# Substitutions in a nanobody against a DUF4878 domain

The target is a DUF4878 domain-containing protein from an Acidobacteriota bacterium.

Target sequence: MLVMLALLAPAGDAAGPDLQSSTATESADQTAIRKVIGDYAKAIENKDLDLFKAVKPSLSADEERRARTAFASIQSQVVKITFLSIDVKEHQAVVKVTRRDTINGSIPGAFPQTFNMSKGRTGWVIDEIGR

Starting nanobody, numbered sequentially rather than by an antibody scheme: QVQLVESGGGLVQAGGSLTLSCVASGRISSRSIMGWFRQAPGKEREFVAAIVYIDDSTNYADSVKGRFTISRDDAKNTVYLQMNSLKPEETAVYYCAAFNYRFDYDWSDEDDYWGQGTQVTVSS

The predicted pose of the binder on its target:
């Protein structure tokens, strides 16, 4: 009978307070994820490729070249992120947003984005950006 | 699919003018940006000018502001670059491109379209 072990067992399981930790970690993780995606938007607004690489370290050479092309071609860009869902599972997350940009004062329209994210030693980062 | 074809390059004396044209074969989205880029021998490709299709707003590299003008003619599906007061250092292959401000968005097989380039040579 394992019920007594699960009930009060601080020692009954090497996992310890894993259920409590998971619940608490989910709330803190959501706050950190929102900050990373905010920094992604800020990197675009400020044409800050160093900040972009910090939030998405996996940025490829082709992606960097495309970023430089867009940054050079646009005078001003404002990025508004509206969160639809943040789904955290251990050290990975899937974040769905609606993004709306203002390009040189005009609004081309909103579009969806999905961020696939992971948590490393230094915090959450964006691994992939898709539809 | 979109093909971009540049024309209008050639040899011109310093201080002269040229008009480049870029004809698109196919539909260009209203969310697109079209631009001109140039590459001089031994140098990296650099931005020259862009026009945002949704409102015709424009942007220019600092080195060409006041001398170059980008424009478009929807009826001809064509983007133009008027280049005035040309300088020898502007000798380069000029490329037309169509791309999206959403550089990190997955467009499948249609991220960017580039033309073949047209040579501009500015003699001293």
């Amino acid at each position: 009978m394992l019920v007594m072990l699960a009930l009060l067992a601080p020692a009954g399981d090497a996992a310890g307070p894993d259920l409590q930790s998971s619940t608490a970690t989910e709330s803190a993780d959501q706050t950190a994820i929102r900050k990373v995606i905010g920094d992604y938007a800020k990197a675009i607004e400020n044409k800050d490729l160093d900040l972009f690489k910090a939030v998405k370290p996996s940025l490829s050479a082709d992606e960097e070249r495309r970023a430089r092309t867009a940054f050079a071609s646009i005078q001003s860009q404002v990025v508004k992120i509206t969160f639809l869902s943040i789904d955290v599972k251990e050290h990975q997350a899937v974040v769905k947003v609606t993004r709306r940009d203002t390009i040189n004062g005009s609004i081309p329209g909103a579009f969806p984005q999905t961020f696939n994210m992971s948590k490393g030693r230094t915090g959450w980062v964006i691994d992939e950006i898709g539809r | 699919q979109v093909q971009l074809v540049e024309s209008g390059g050639g040899l011109v004396q310093a201080g002269g003018s040229l008009t480049l044209s870029c004809v698109a074969s196919g539909r260009i989205s209203s969310r697109s940006i079209m631009g001109w880029f140039r590459q001089a021998p031994g140098k990296e490709r650099e931005f020259v000018a862009a026009i945002v299709y949704i409102d015709d707003s424009t942007n220019y590299a600092d080195s060409v502001k006041g001398r170059f003008t980008i424009s478009r003619d929807d009826a001809k599906n064509t983007v133009y670059l008027q280049m005035n007061s040309l300088k020898p250092e502007e000798t380069a292959v000029y490329y037309c491109a169509a791309f999206n401000y959403r550089f990190d968005y997955d467009w499948s097989d249609e991220d960017d379209y580039w033309g073949q380039g047209t040579q501009v040579t500015v003699s001293s």

All structures and binding effects described here are predicted by computation, not measured.

## 1. S57→D, Y101→Q, D104→K, Y105→H

Q: Is this variant predicted to bind less well than the baseline, our starting nanobody?

A: Yes, far less well, and it cannot be docked reliably. In the baseline, CDR2's S57 hydrogen-bonds to target N104. In CDR3, Y101 rests on target D101, I103, P108 and F111, and Y105 on target F111, Q113 and R131. Binder D104 hydrogen-bonds to target Y40 and pairs with target R99. Reversing that charge while shrinking both tyrosines plausibly removes too much support.

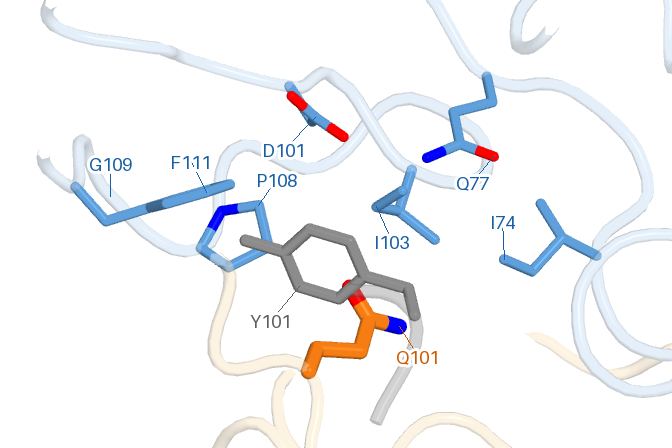
Y101→Q laid onto the earlier pose near target D101, I103, P108 and F111, with the old side chain gray, the new one orange and target residues blue. The close-ups each come from a single predicted structure, whose polar contacts are dashed; some don't hold up in repeat predictions, and the text doesn't count them.

## 2. I33→F, F99→P, Y101→R, D104→L

Q: Is this variant expected to be a stronger or weaker binder than the baseline?

A: Much weaker, with no dependable pose. CDR1's I33 normally touches target I74, and CDR3's F99 lies against target helix residues T69 and S73. Proline may distort the loop, arginine brings charge to the largely nonpolar site of binder Y101, and leucine cannot keep binder D104's salt bridge. Any of these could contribute.

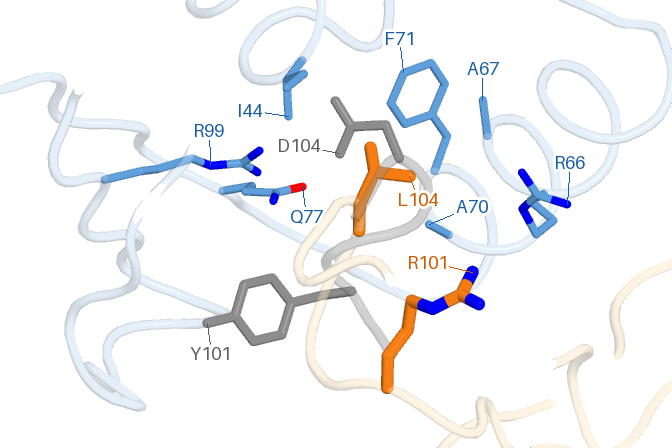
D104→L and Y101→R laid onto the earlier pose, with target I44, R66, F71 and R99.

## 3. R31→H, A50→F, D55→T, Y101→L

Q: Is the interaction likely to be reinforced by these substitutions?

A: No, it is likely to be badly undermined, and the binder's placement becomes uncertain. CDR1's R31 only grazes the target, but in CDR2, A50 sits against target S73 and D55 hydrogen-bonds to target S106. Phenylalanine may be too bulky for alanine's place, and binder Y101 again loses its ring.

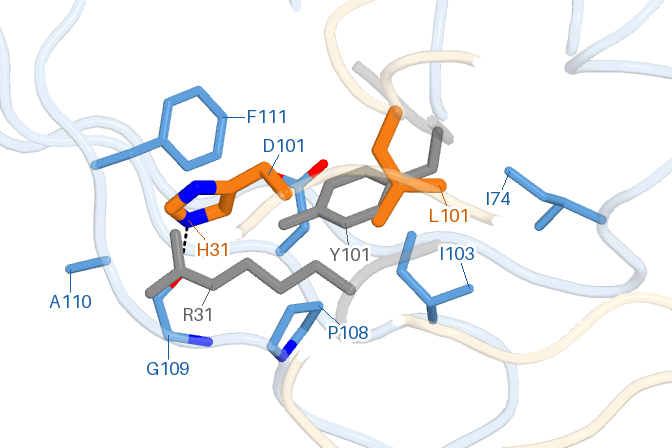
Y101→L and R31→H, with target I103, P108, A110 and F111.

## 4. R31→T, D111→H

Q: Suppose these substitutions were introduced. What would happen to binding?

A: It would likely improve, so this variant becomes the baseline. Binder R31 only brushed target P108 and A110, while CDR3's D111 formed a salt bridge with target R66. Neither replacement makes a lasting contact, but binder D112 gains a salt bridge with target R65. Trading one ion pair for another does not clearly explain the gain.

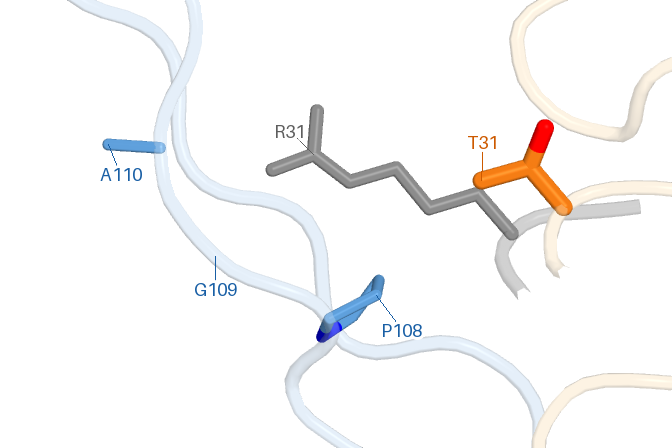
R31→T, with target P108, G109 and A110.

## 5. Y101→R, D104→E

Q: Explain what these substitutions do to predicted binding.

A: They impair it severely. Binder R101 leaves the tyrosine's place on target I103 and P108 and merely skims target R66. Binder E104 loses the aspartate's links to target Y40 and R99, and binder Y105 comes off target F111. Binder R102 picks up target P108, apparently small compensation for a disrupted CDR3.

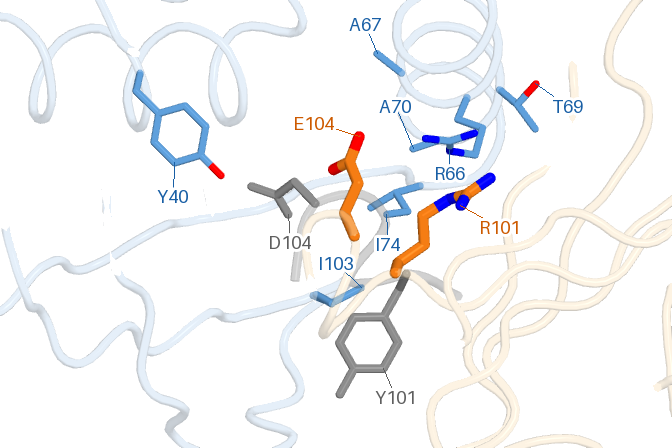
Y101→R and D104→E, with target Y40, R66 and I103.

## 6. N59→S, Y105→D

Q: Does this variant bind less well than the baseline in the model?

A: Yes, less well. At CDR2 position 59, the hydrogen bond moves from the backbone of target A72 to that of S73. Binder D105 gives up the tyrosine's packing on target F111 and R131 for a salt bridge with target K56 and hydrogen bonds to the backbone of target I129, although it lies near negatively charged target E63. Binder Y101 and R102 gain backbone bonds, but binder D104 loses its bonds to target Y40 and R99. With such mixed changes, neither substitution can be singled out.

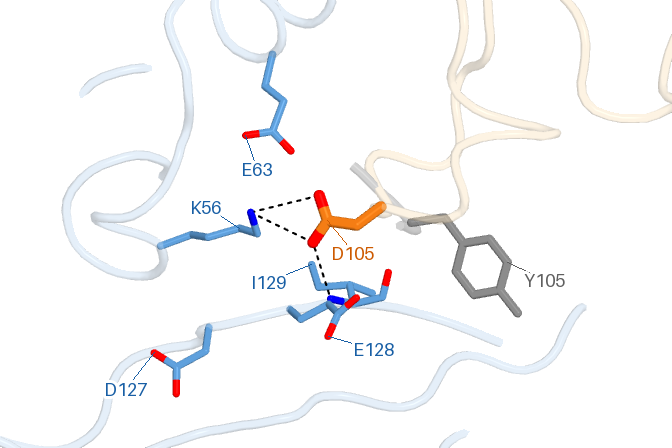
Y105→D, with the old binder laid onto the new pose beside target K56, E63 and I129.

## 7. R102→K, D104→E

Q: Is this variant a stronger or weaker predicted binder than the baseline?

A: Neither; it is about on par, and the baseline stays. Both CDR3 substitutions conserve charge. Binder K102 touches target F111 as arginine did, and binder E104 keeps the bonds to target Y40 and R99 while reaching I129. Since glutamate is tolerated here, Y101→R is the likelier culprit in variant 5.

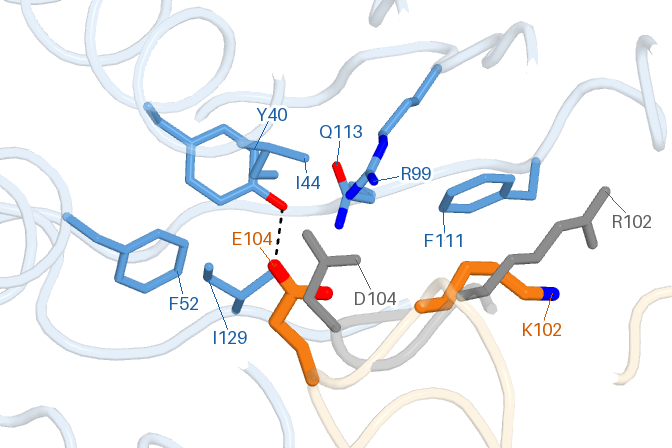
D104→E and R102→K, with target Y40, R99, F111 and I129.

## 8. D55→Q, Y101→R, F103→L, D104→E

Q: Are these substitutions likely to reinforce the interaction?

A: No, they probably undermine it greatly, and no convincing complex emerges. Binder F103 normally fills a hydrophobic pocket of target I44, F52, A67 and F71, which leucine may fill less completely. Binder D55's bond to target S106 is also at risk, and the already suspect Y101→R is present.

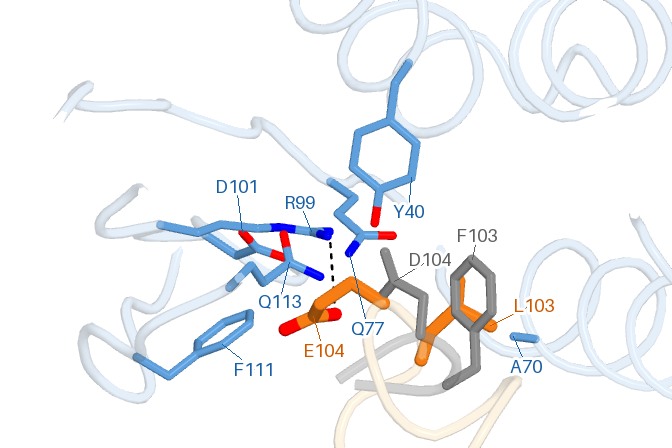
F103→L and D104→E, with target Y40, A70, R99 and F111.

## 9. I54→N, F99→W, R102→A, Y105→D

Q: Suppose the binder carried these substitutions. How would its binding change?

A: It would likely improve, and this variant is the new baseline. The pose shifts. CDR2's N54 keeps isoleucine's contact with target P108 and adds a hydrogen bond to its backbone. Binder W99 retains target T69 and S73, reaches A70 and hydrogen-bonds to S73, which phenylalanine's ring cannot do. Binder A102 still touches target F111, and its backbone bonds to target Y40 and R99.

Binder D105 again leaves the tyrosine's site for target K56 and I129. Meanwhile binder T31 reaches target F111 and R131, while binder D55 and S57 lose their hydrogen bonds. Y105→D also appeared in the weaker variant 6, so its value may depend on its companions, and the credit belongs to the set.

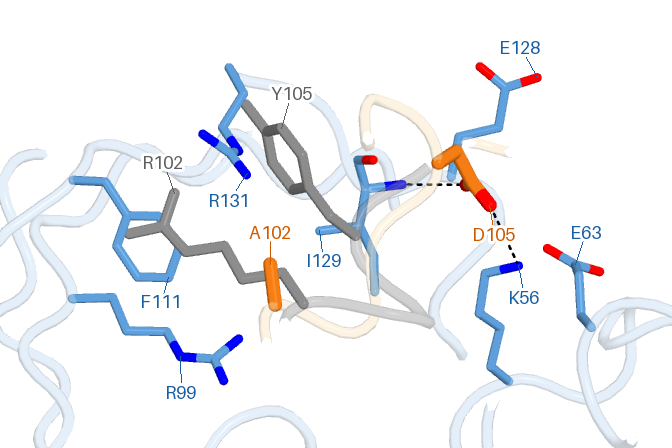
Y105→D and R102→A, with the old binder laid onto the new pose beside target K56, R99, F111 and I129.

## 10. V52→T, D55→Q, W99→K, E110→R

Q: Explain the modelled effect of these substitutions on binding.

A: They impair it greatly, leaving no trustworthy pose. CDR2's V52 had covered target I103 and P108, with binder D55 also on P108, and threonine makes this patch more polar. Lysine lacks binder W99's broad face for the target helix. CDR3's E110 had a backbone bond to target R66, so an arginine there may meet repulsion.

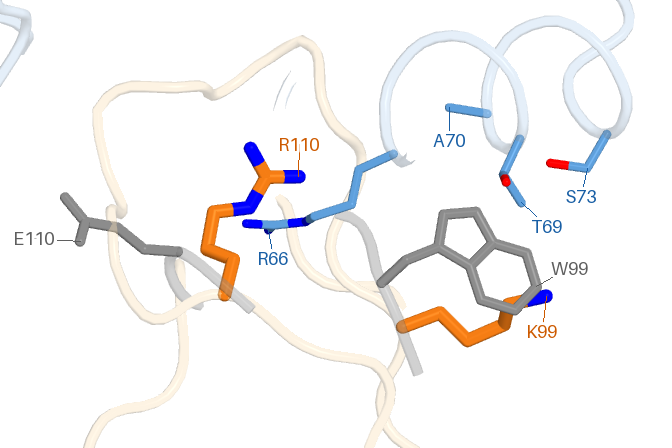
W99→K and E110→R, with target R66, T69, A70 and S73.

## 11. W107→F, E110→Q

Q: Is this variant expected to bind less well than the baseline?

A: No, about as well, and the baseline is retained. Neither aromatic residue at CDR3 position 107 holds a contact with the target. Binder Q110 keeps the bond to target R66, which uses the binder's backbone and so need not depend on an acidic side chain. A new backbone bond from binder T58 to target N104 brings no evident benefit.

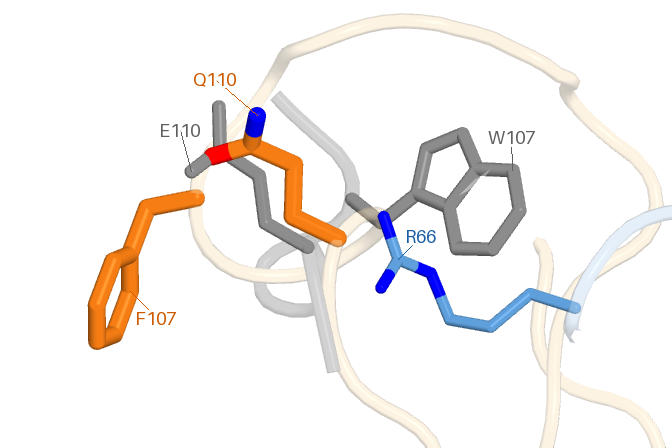
E110→Q and W107→F, with target R66.

## 12. S57→Y, F103→L

Q: Does the model make this variant a stronger or weaker binder than the baseline?

A: Weaker. Binder S57 scarcely reached the target, whereas Y57 hydrogen-bonds to target S73, Q75 and N104 and leans on I103. However, binder D55 and N59 lose packing on target P108 and Q75, respectively. Binder L103 stays in the pocket but no longer touches target A70. Poorer pocket filling, crowding in CDR2 or both may outweigh the added bonds.

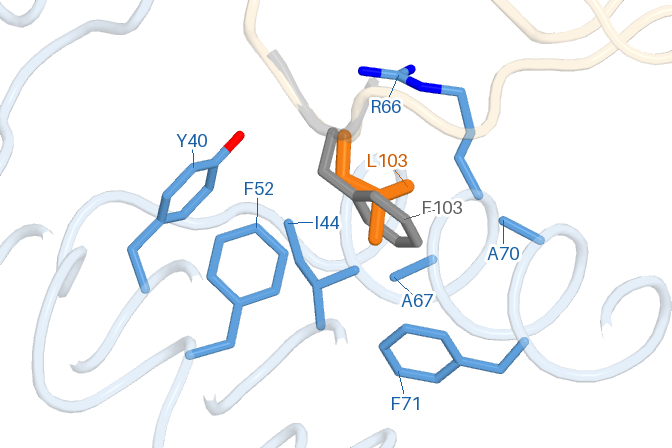
F103→L, with target I44, F52, A67, A70 and F71.

## 13. D109→S, E110→Q

Q: Is the interaction likely to be reinforced by this pair?

A: Yes, it is likely reinforced, and the pair joins the baseline. CDR3's D109 had no persistent contact, but S109 bonds through its backbone to target R66, as Q110 continues to do. Binder T31 also settles against target R131. E110→Q was part of the neutral variant 11, which points toward the serine, although it is not tested alone.

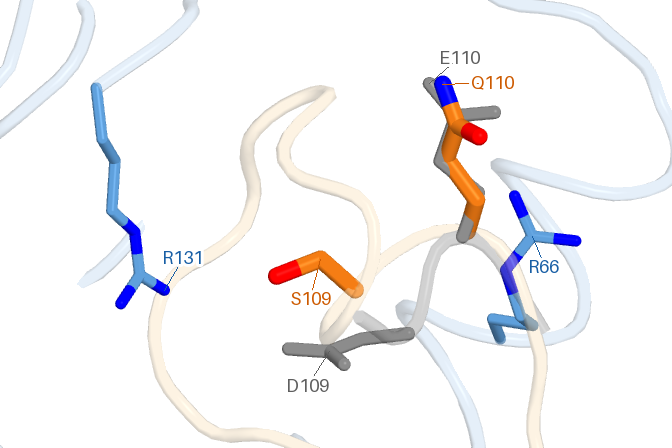
D109→S and E110→Q, with target R66 and R131.

## 14. D55→E, Y101→L

Q: Suppose we made these substitutions. What would become of binding?

A: It would probably weaken sharply. Binder E55 loses the aspartate's contact with target P108. Binder L101 keeps the backbone bonds to target Q77 and R99 and still touches I103, but exchanges target D101 and P108 for A70 and I74. Binder T31 also loses target F111 and R131. Hydrophobicity alone seems not to replace the tyrosine's reach, though E55 may share the blame.

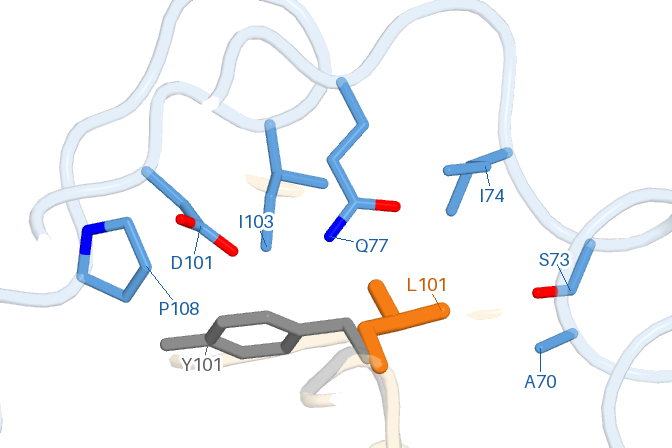
Y101→L, with target A70, I74, D101, I103 and P108.

## 15. D106→W, H111→L

Q: Explain what this pair is predicted to do to binding.

A: It impairs binding heavily. CDR3's D106 formed a salt bridge with target R131, whereas tryptophan only lies against target G130 and R131. Binder L111 loses histidine's faint contact with target R66. Binder A102 gains a backbone bond to target Q113, but binder Q110 loses its bond to R66 and binder T31 its packing on R131. The missing ion pair is a plausible cause.

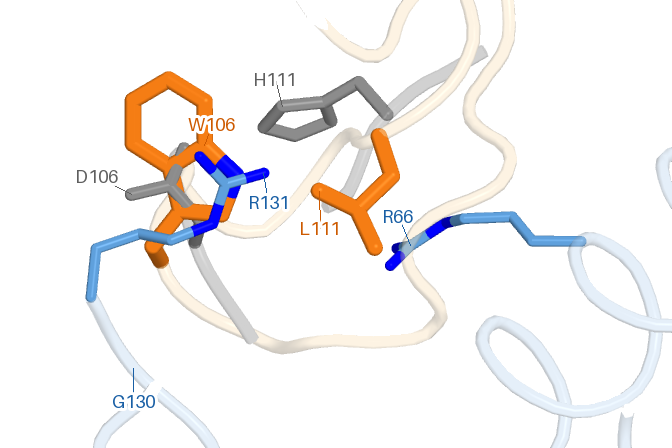
D106→W and H111→L, with target R66, G130 and R131.

## 16. S57→K, N59→D

Q: Is this variant computed to bind less well than the baseline?

A: Yes, far less well. Binder K57 gains packing on target N104 and S106, and binder D55 regains its bond to S106. But binder D59 loses asparagine's packing on target S73 and Q75 and its bond to the S73 backbone, perhaps because aspartate cannot donate a hydrogen bond. Framework F47 also lifts off target A72.

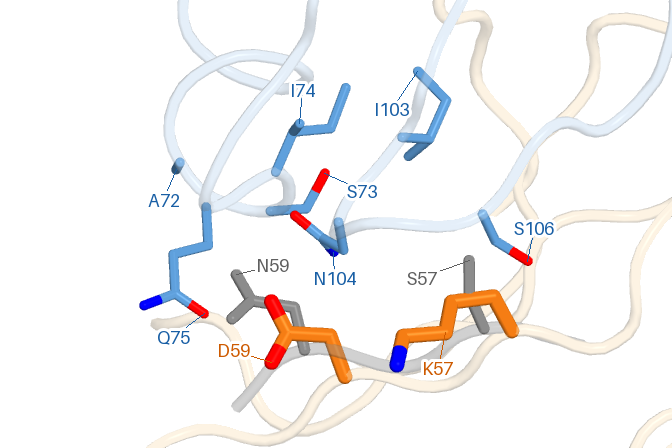
N59→D and S57→K, with target A72, S73, Q75, N104 and S106.

## What this target wants from a binder

The best design is variant 13, which also carries the substitutions of variants 4 and 9. It is predicted to bind far better than the starting nanobody, with a confidently modelled interface.

Final sequence: QVQLVESGGGLVQAGGSLTLSCVASGRISSTSIMGWFRQAPGKEREFVAAIVYNDDSTNYADSVKGRFTISRDDAKNTVYLQMNSLKPEETAVYYCAAWNYAFDDDWSSQHDYWGQGTQVTVSS

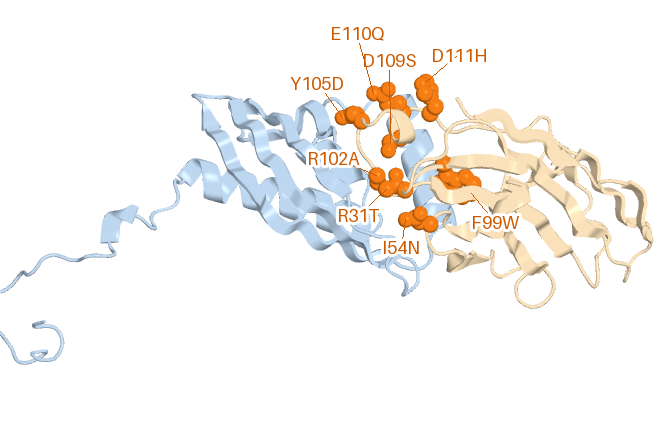
The final complex, with the target pale blue, the binder pale orange and side chains that differ from the start as orange spheres.

The predictions favor an aromatic core in CDR3: F103 in the pocket of target I44, F52, A67, A70 and F71, W99 along target T69, A70 and S73, and Y101 across target D101, I103 and P108. Every variant replacing that tyrosine fares far worse, though each carries other substitutions too.

Next to this core, they favor acidic side chains facing basic ones. In the final model, binder D104 and D106 pair with target R131, binder D105 with target K56, and binder D112 with target R65. Binder A102, S109 and Q110 make their hydrogen bonds through the backbone. Around the edge, the favored residues are nonpolar V52 on target I103 and P108, and neutral polar T31, N54 and N59, bonding to target R131, P108 and S73, respectively.

The predictions argue against shrinking the core aromatics or giving them charge, removing the acid at binder position 104 or 106, and putting an acid at position 59. Larger side chains at position 57 add contacts, but both variants carrying them are predicted to bind less well, so a new contact must be weighed against what is lost around it.